The target is a nuclear transport factor 2 family protein from Actinomycetes.

Target sequence: MSCRAVVIFHVLPTIPEEVDTVVERILVDGPDAVVAGEIRQTARATRRPYRARFALHLTVENGLITRHHVYEDSLTVARAFDPN

Starting nanobody, numbered sequentially along the chain: EVQLVESGGGLVQPGGSLRLSCAASGFTISGRIMAWFRQAPGKEREGVSGILSGDGFTYYADSVKGRFTISSDNAKNTVYLQMNSLRPEDTAVYYCARINLIIYSSSGVYAYAYWGKGTLVTVSS

Predicted complex (target, then binder):
Amino acid sequence: MSCRAVVIFHVLPTIPEEVDTVVERILVDGPDAVVAGEIRQTARATRRPYRARFALHLTVENGLITRHHVYEDSLTVARAFDPN
Amino acid sequence: EVQLVESGGGLVQPGGSLRLSCAASGFTISGRIMAWFRQAPGKEREGVSGILSGDGFTYYADSVKGRFTISSDNAKNTVYLQMNSLRPEDTAVYYCARINLIIYSSSGVYAYAYWGKGTLVTVSS
Repeated sequence: MSCRAVVIFHVLPTIPEEVDTVVERILVDGPDAVVAGEIRQTARATRRPYRARFALHLTVENGLITRHHVYEDSLTVARAFDPN
Repeated sequence: EVQLVESGGGLVQPGGSLRLSCAASGFTISGRIMAWFRQAPGKEREGVSGILSGDGFTYYADSVKGRFTISSDNAKNTVYLQMNSLRPEDTAVYYCARINLIIYSSSGVYAYAYWGKGTLVTVSS
């Protein structure tokens, strides 16, 4: 499965989440992809909803994700998970 | 409620054309990854094409590249698959899907799909 295919078709049948991820851009260069957008999720530990911008770097080799790295608005995420 | 309703399937001769439509309701397709899958008798469901509306990103499986074109119309909240130069091996039920990325920094990246009910395409000589 190519990098483009993994971005679209790596579908898991059994993980329903109340998640609404908005995707603004998908950039592909060989085995690497960057997906940019906004995560709209609820922090499970605090039950706080948040919206955080992200960029996700994936590397795909032989149809498998061999790297993933999320660059995100860490202050917004940290505040959503802060119990205080 | 998220709903996806496919239409446009039917019987066509080899070399012919069909246009499939996927009307979405319960969400807007803008900023969402939309895709077409197909399942032929006795085979597993396979990805055919995908689009991120407004970004220019598209994907085509090698078996359909150059023959199929995915597009979207945000005003109608609808995704299309134009299928040209159809072959008997394109015979399948075609499913529309909305792909929702789920990002867990510690658990990796997953996708969850909302599925339509499918539309049958038969290519027969």

All structures and binding outcomes here come from computation rather than experimental measurement.

Round 1 makes the mutation Ile103→Tyr in the binder's CDR3, where isoleucine rests against target Ile39, Phe54 and Val70. In the prediction, the variant looks like a better binder than the starting design, and it becomes the parent, the design on which further mutations are made. Tyrosine keeps those contacts and adds a hydrogen bond to target Glu72, while binder Leu101 gains contact with target Val35. A ring tipped with a hydroxyl probably suits this hydrophobic patch with an acid at its edge.

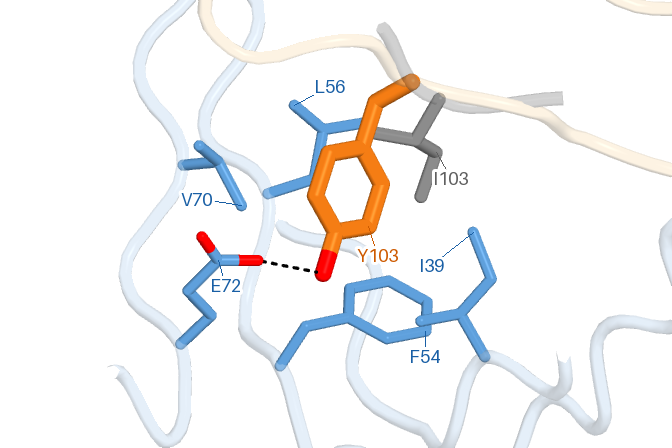
Ile103→Tyr, with the old side chain in gray, the new one in orange, and target Ile39, Phe54, Leu56, Val70 and Glu72 in blue. Each close-up shows one of several predicted models, with close polar atoms joined by dashes; some don't hold up in repeat predictions, and the text doesn't count them.

Round 2 tries Asp55→Ser in CDR2. The aspartate forms a salt bridge with target Arg25 and a hydrogen bond to the backbone of target Ile26. Predicted binding versus the parent: weaker. Serine only grazes target Glu24, and the binder shifts position. The likely cost is the lost pairing with the arginine, so Asp55 stays.

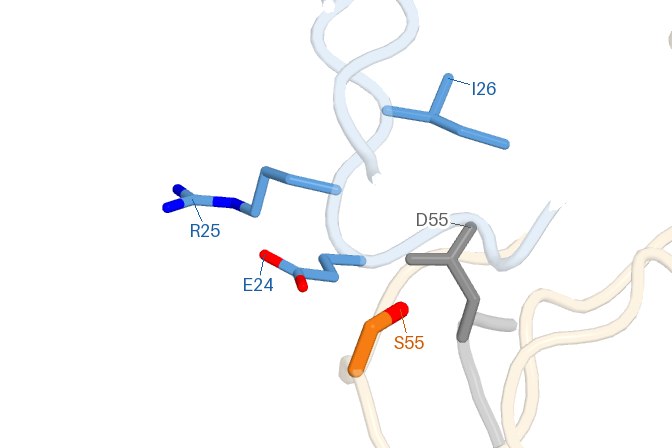
Asp55→Ser beside target Glu24, Arg25 and Ile26.

Round 3 combines Tyr59→Val/Ala111→Gly. In CDR2, Tyr59 lies on the target helix at Arg4, Ala5, Ile8 and Phe9; in CDR3, Ala111 shares a backbone hydrogen bond with target Leu12. So, variant versus parent: the variant is predicted to bind tighter, and both mutations carry forward. Valine covers the same helix residues, and glycine adds a backbone bond to target His10. Glycine may let the backbones approach more closely, though the two mutations' effects cannot be separated.

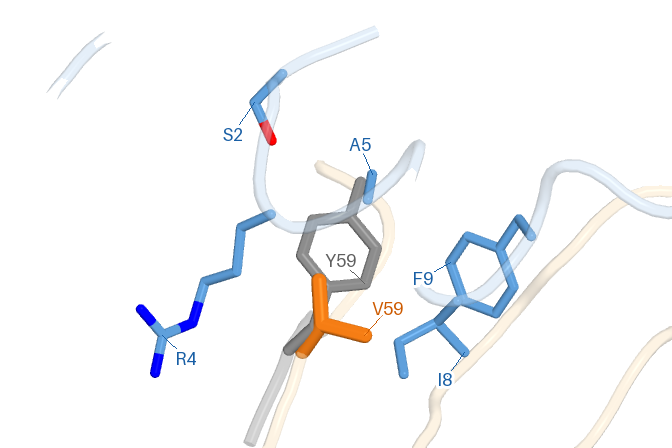
Tyr59→Val beside target Arg4, Ala5, Ile8 and Phe9.

Round 4 examines Leu52→Gly/Ile99→Val. Leu52 in CDR2 contacts target Val23, Arg25 and Ile26, and Ile99 in CDR3 contacts target Val11. Modelled binding is greatly diminished, and the pair is dropped. Glycine makes no lasting contact, valine merely brushes target Ile8 and Val11, and binder Ile33 loses target Ile26. Trimming both side chains probably leaves hydrophobic surface poorly covered.

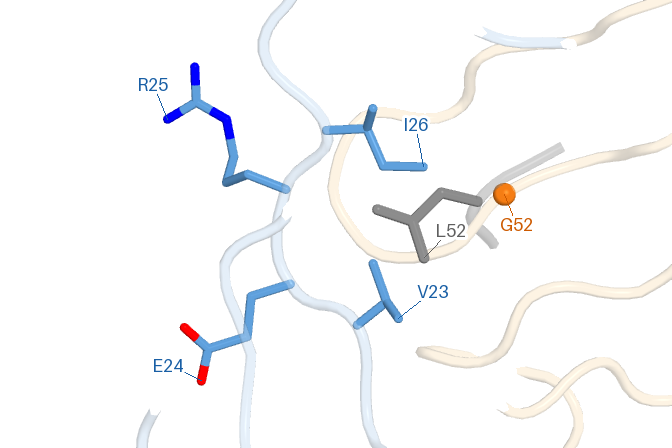
Leu52→Gly beside target Val23, Glu24, Arg25 and Ile26.

Round 5 introduces Gly31→Ser/Thr58→Ile/Tyr112→Met. The backbones of Gly31 in CDR1 and Thr58 in CDR2 hydrogen-bond to target Val23 and Arg4 respectively, while Tyr112 in CDR3 leans on target Ile15 and Pro16. This variant looks like a better binder in the model and becomes the parent. Both backbone bonds persist, methionine lies against target Pro16 and Glu17, and the backbone of binder Val109 gains a bond to target His10. Flexible methionine may fit this target loop better, but any of the three could be responsible.

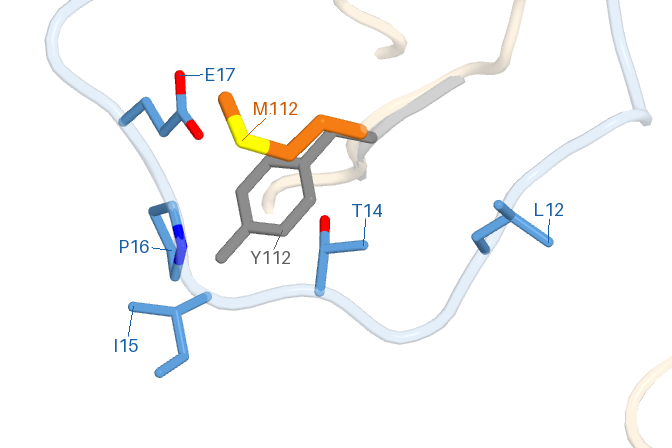
Tyr112→Met beside target Ile15, Pro16 and Glu17.

Round 6 alters CDR3 with Leu101→Tyr/Tyr103→Val/Ala113→Phe. Leu101 touches target Val35 and bonds through its backbone to target Thr21. Tyr103 covers its hydrophobic patch, now including target Leu56, and bonds to target Glu72; Ala113 scarcely reaches target Val11. Expected binding versus the parent: much weaker, so none is kept. Tyr101 and Phe113 make only glancing contact, Val103 has no stable partner, and the backbone bonds to target His10 vanish. Adding bulk at 101 while removing it at 103 plausibly unseats the loop.

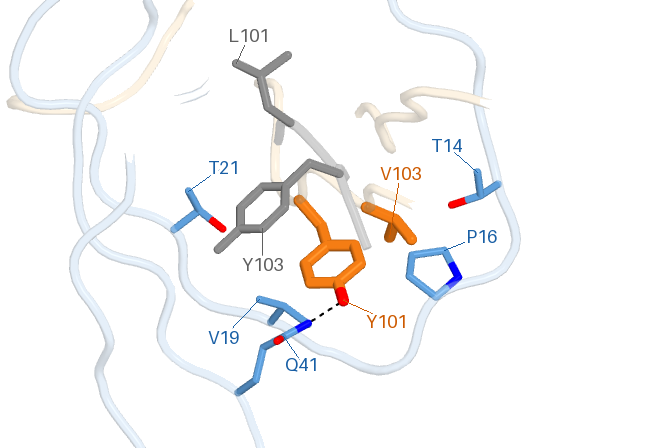
Leu101→Tyr/Tyr103→Val near target Pro16, Val19, Thr21 and Gln41, with the old binder superimposed on the new pose.

Round 7 tests Phe57→Leu/Tyr104→Thr/Tyr110→Phe. Phe57 in CDR2 spans target Arg4, Ile8, Ile26 and Val28. In CDR3, Tyr104 hydrogen-bonds to target Glu17 and rests on target Ile39 and Gln41, while Tyr110 meets target Leu12 and Thr14. Set against the parent, the variant is predicted to bind far more weakly and is discarded. Leu57 loses target Val28, Phe110 loses target Thr14, and Thr104 trades the tyrosine's contacts for a backbone bond to target His68. These losses of reach probably add up.

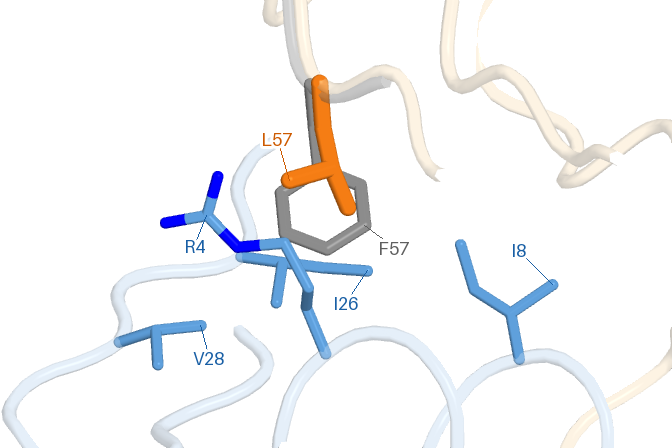
Phe57→Leu beside target Arg4, Ile8, Ile26 and Val28.

Round 8 examines Leu101→Phe/Tyr104→Asn, replacing the leucine on target Val35 and the tyrosine bonded to target Glu17. Computed binding is diminished, and the parent stays. Phenylalanine keeps the leucine's contacts and adds target Leu56, which binder Tyr103 loses. Asparagine finds no steady partner. Its short reach is a likely cause, although the phenylalanine may contribute.

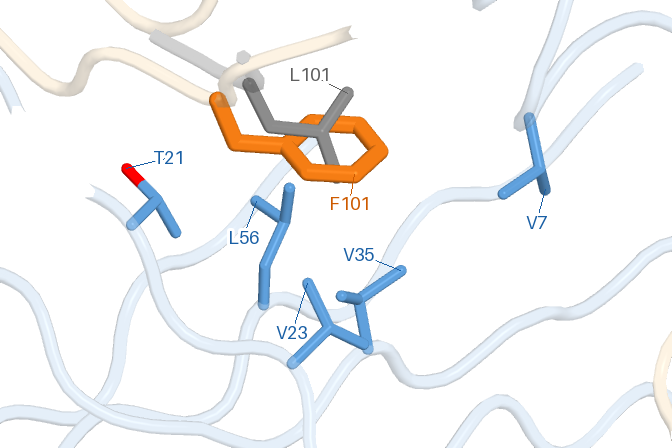
Leu101→Phe beside target Thr21, Val35 and Leu56.

Round 9 makes Arg32→Tyr in CDR1. The arginine forms a salt bridge with target Asp20 but also sits near the like charge of target Arg40. The variant looks like a far worse binder in the prediction, so Arg32 remains. The variant cannot be placed reliably on the target, leaving its contacts unknown. By inference, the salt bridge is worth more than any relief from repulsion.

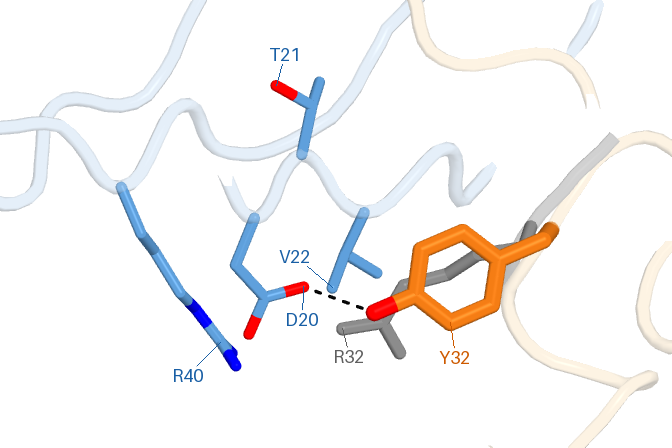
Arg32→Tyr with target Asp20, Thr21, Val22 and Arg40.

Round 10 pairs Val59→Asn/Tyr104→Arg. Val59 covers the target helix, and Tyr104 engages target Glu17, Ile39 and Gln41. Predicted affinity versus the parent: weaker, and neither is kept. Asparagine touches only target Arg4; arginine makes a salt bridge with target Glu17 but gives up the ring's packing. The new charge pair apparently cannot repay the packing lost at the two sites.

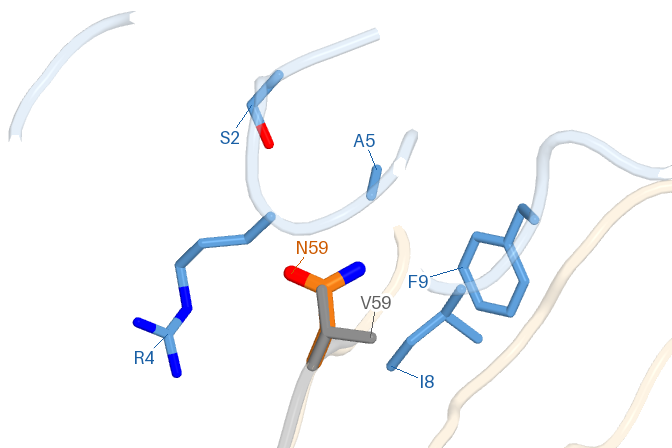
Val59→Asn beside target Arg4, Ala5, Ile8 and Phe9.

Round 11 applies Leu101→Ser/Tyr103→Arg/Tyr104→Met to CDR3 residues that together cover target strand residues including Val35, Ile39, Phe54 and Val70. So, compared with the parent, the variant is expected to bind much more weakly and is set aside. No dependable binding geometry emerges, so contacts cannot explain the result. Serine and arginine may simply be too polar for this surface.

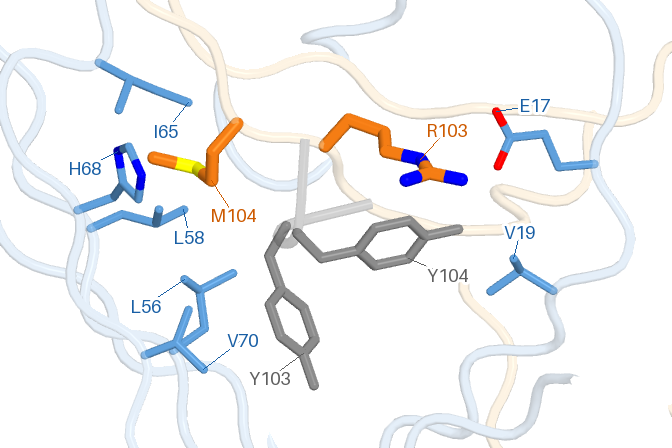
Tyr103→Arg/Tyr104→Met near target Glu17, Leu56, His68 and Val70, with the variant superimposed on the parent's pose.

Round 12 examines Leu52→Arg/Tyr110→Phe/Gly111→Arg. Leu52 lies against target Val23, Arg25 and Ile26, Tyr110 touches target Leu12 and Thr14, and Gly111 pairs with the backbone of target His10 and Leu12. Predicted binding is sharply diminished, and the parent stands. The modelled placement is too uncertain to read. One arginine might repel target Arg25 and the other crowd the backbone pairing, but both ideas are conjecture.

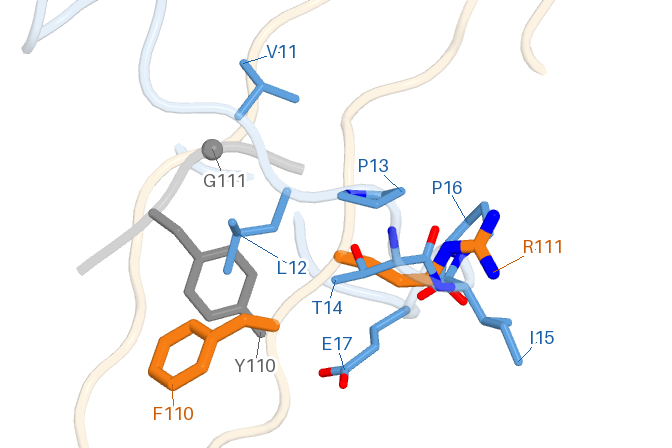
Tyr110→Phe/Gly111→Arg near target Val11, Leu12 and Thr14, with the variant superimposed on the parent's pose.

Round 13 makes Arg98→Met/Ile102→Val/Tyr104→Asn in CDR3. Arg98 forms a salt bridge with target Asp20, Ile102 touches target Val19, and Tyr104 bonds to target Glu17. As modelled, this looks like a much worse binder than the parent and is dropped. Valine still reaches target Val19, but neither Met98 nor Asn104 holds a contact. Losing the salt bridge together with the tyrosine's interactions is the likeliest explanation.

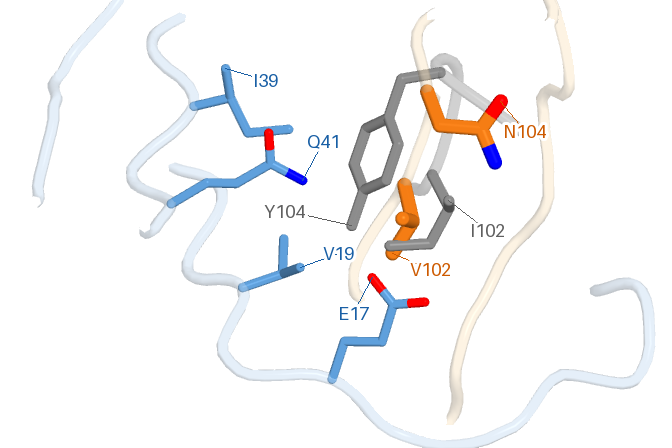
Ile102→Val/Tyr104→Asn beside target Glu17, Val19, Ile39 and Gln41.

Round 14 tries Gly108→Asp, at a CDR3 position that only skims target His68. Computed binding versus the parent: about equivalent, and the glycine is retained. Aspartate makes the same faint contact, which suggests that this position lies at the margin of the interface.

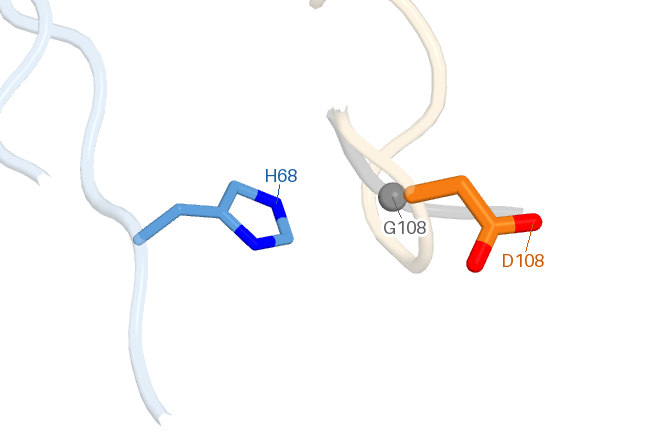
Gly108→Asp beside target His68.

Round 15 combines Ser31→Asp/Phe57→Tyr. Ser31 pairs with the backbone of target Val23, and Phe57 sits among target Arg4, Ile8, Ile26 and Val28. So, variant versus parent: the variant is predicted to bind far more weakly and is not kept. The old contacts at both positions survive; aspartate adds target Val22, and tyrosine bonds to the backbone of target Arg4. These local gains do not explain the result. The cost may lie in CDR3, which loses its backbone bonds to target His10 and the contact between binder Tyr103 and target Leu56.

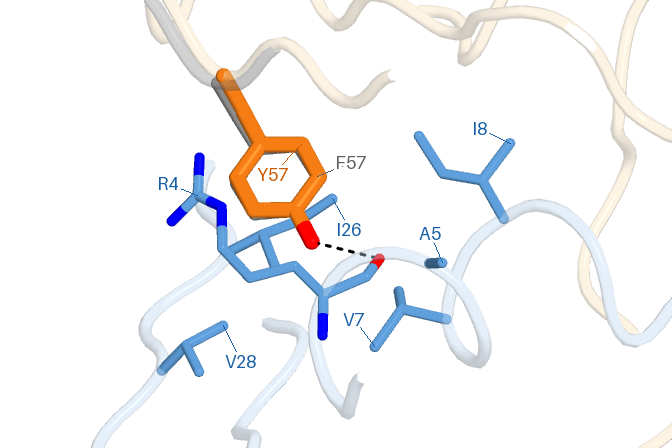
Phe57→Tyr beside target Arg4, Ile8, Ile26 and Val28.

Round 16 examines Tyr104→Phe/Met112→Tyr. Tyr104 bonds to target Glu17 and lies on target Ile39 and Gln41, while Met112 touches target Pro16 and Glu17. Predicted binding is diminished, and the parent is retained. Phenylalanine keeps no stable contact, Tyr112 touches only target Ile15, and binder Val109 loses its bond to target His10. The hydroxyl of Tyr104 may hold its ring in place, though the change at 112 could also account for the decline.

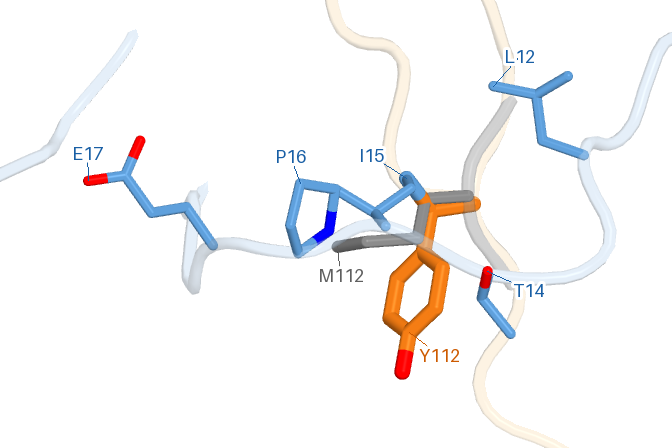
Met112→Tyr beside target Ile15, Pro16 and Glu17.

The best design overall comes from round 5. It carries Gly31→Ser/Thr58→Ile/Tyr59→Val/Ile103→Tyr/Ala111→Gly/Tyr112→Met and is predicted to bind far better than the starting nanobody, with a confidently modelled interface.

Final sequence: EVQLVESGGGLVQPGGSLRLSCAASGFTISSRIMAWFRQAPGKEREGVSGILSGDGFIVYADSVKGRFTISSDNAKNTVYLQMNSLRPEDTAVYYCARINLIYYSSSGVYGMAYWGKGTLVTVSS

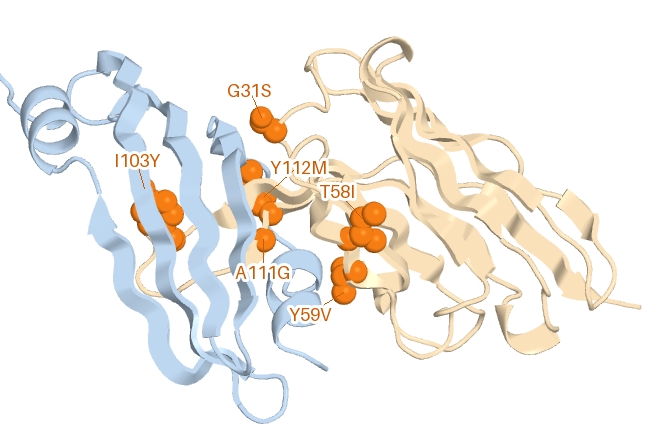
The whole final complex, with the target in pale blue, the binder in pale orange and the side chains that differ from the start as orange spheres.

Against this target, the predictions favor a binder that covers two hydrophobic surfaces and pairs with the charges around them. On the target's helix and nearby strand, the favored binder residues are Ile33, Phe37, Leu52, Phe57 and a nonpolar side chain such as valine at 59. Around target Ile39, they are tyrosines at binder positions 103 and 104, which combine packing with hydrogen bonds to target Glu72 and Glu17 respectively, supported by Leu101. The benefit of Tyr103 is seen in isolation; every replacement of Tyr104 fares worse, but always alongside other mutations.

The predictions also favor keeping the salt bridges from binder Asp55 to target Arg25 and from binder Arg32 to target Asp20, and probably that from binder Arg98 to the same aspartate. Along the target loop from His10 to Glu17, they favor close backbone pairing, with binder Gly111 flanked by Tyr110 and Met112, while binder position 108 tolerates aspartate. They argue against removing the paired charges, stripping the side chain from 52, putting small polar or charged groups on the hydrophobic surfaces, and gaining local contacts at the expense of CDR3's backbone bonds.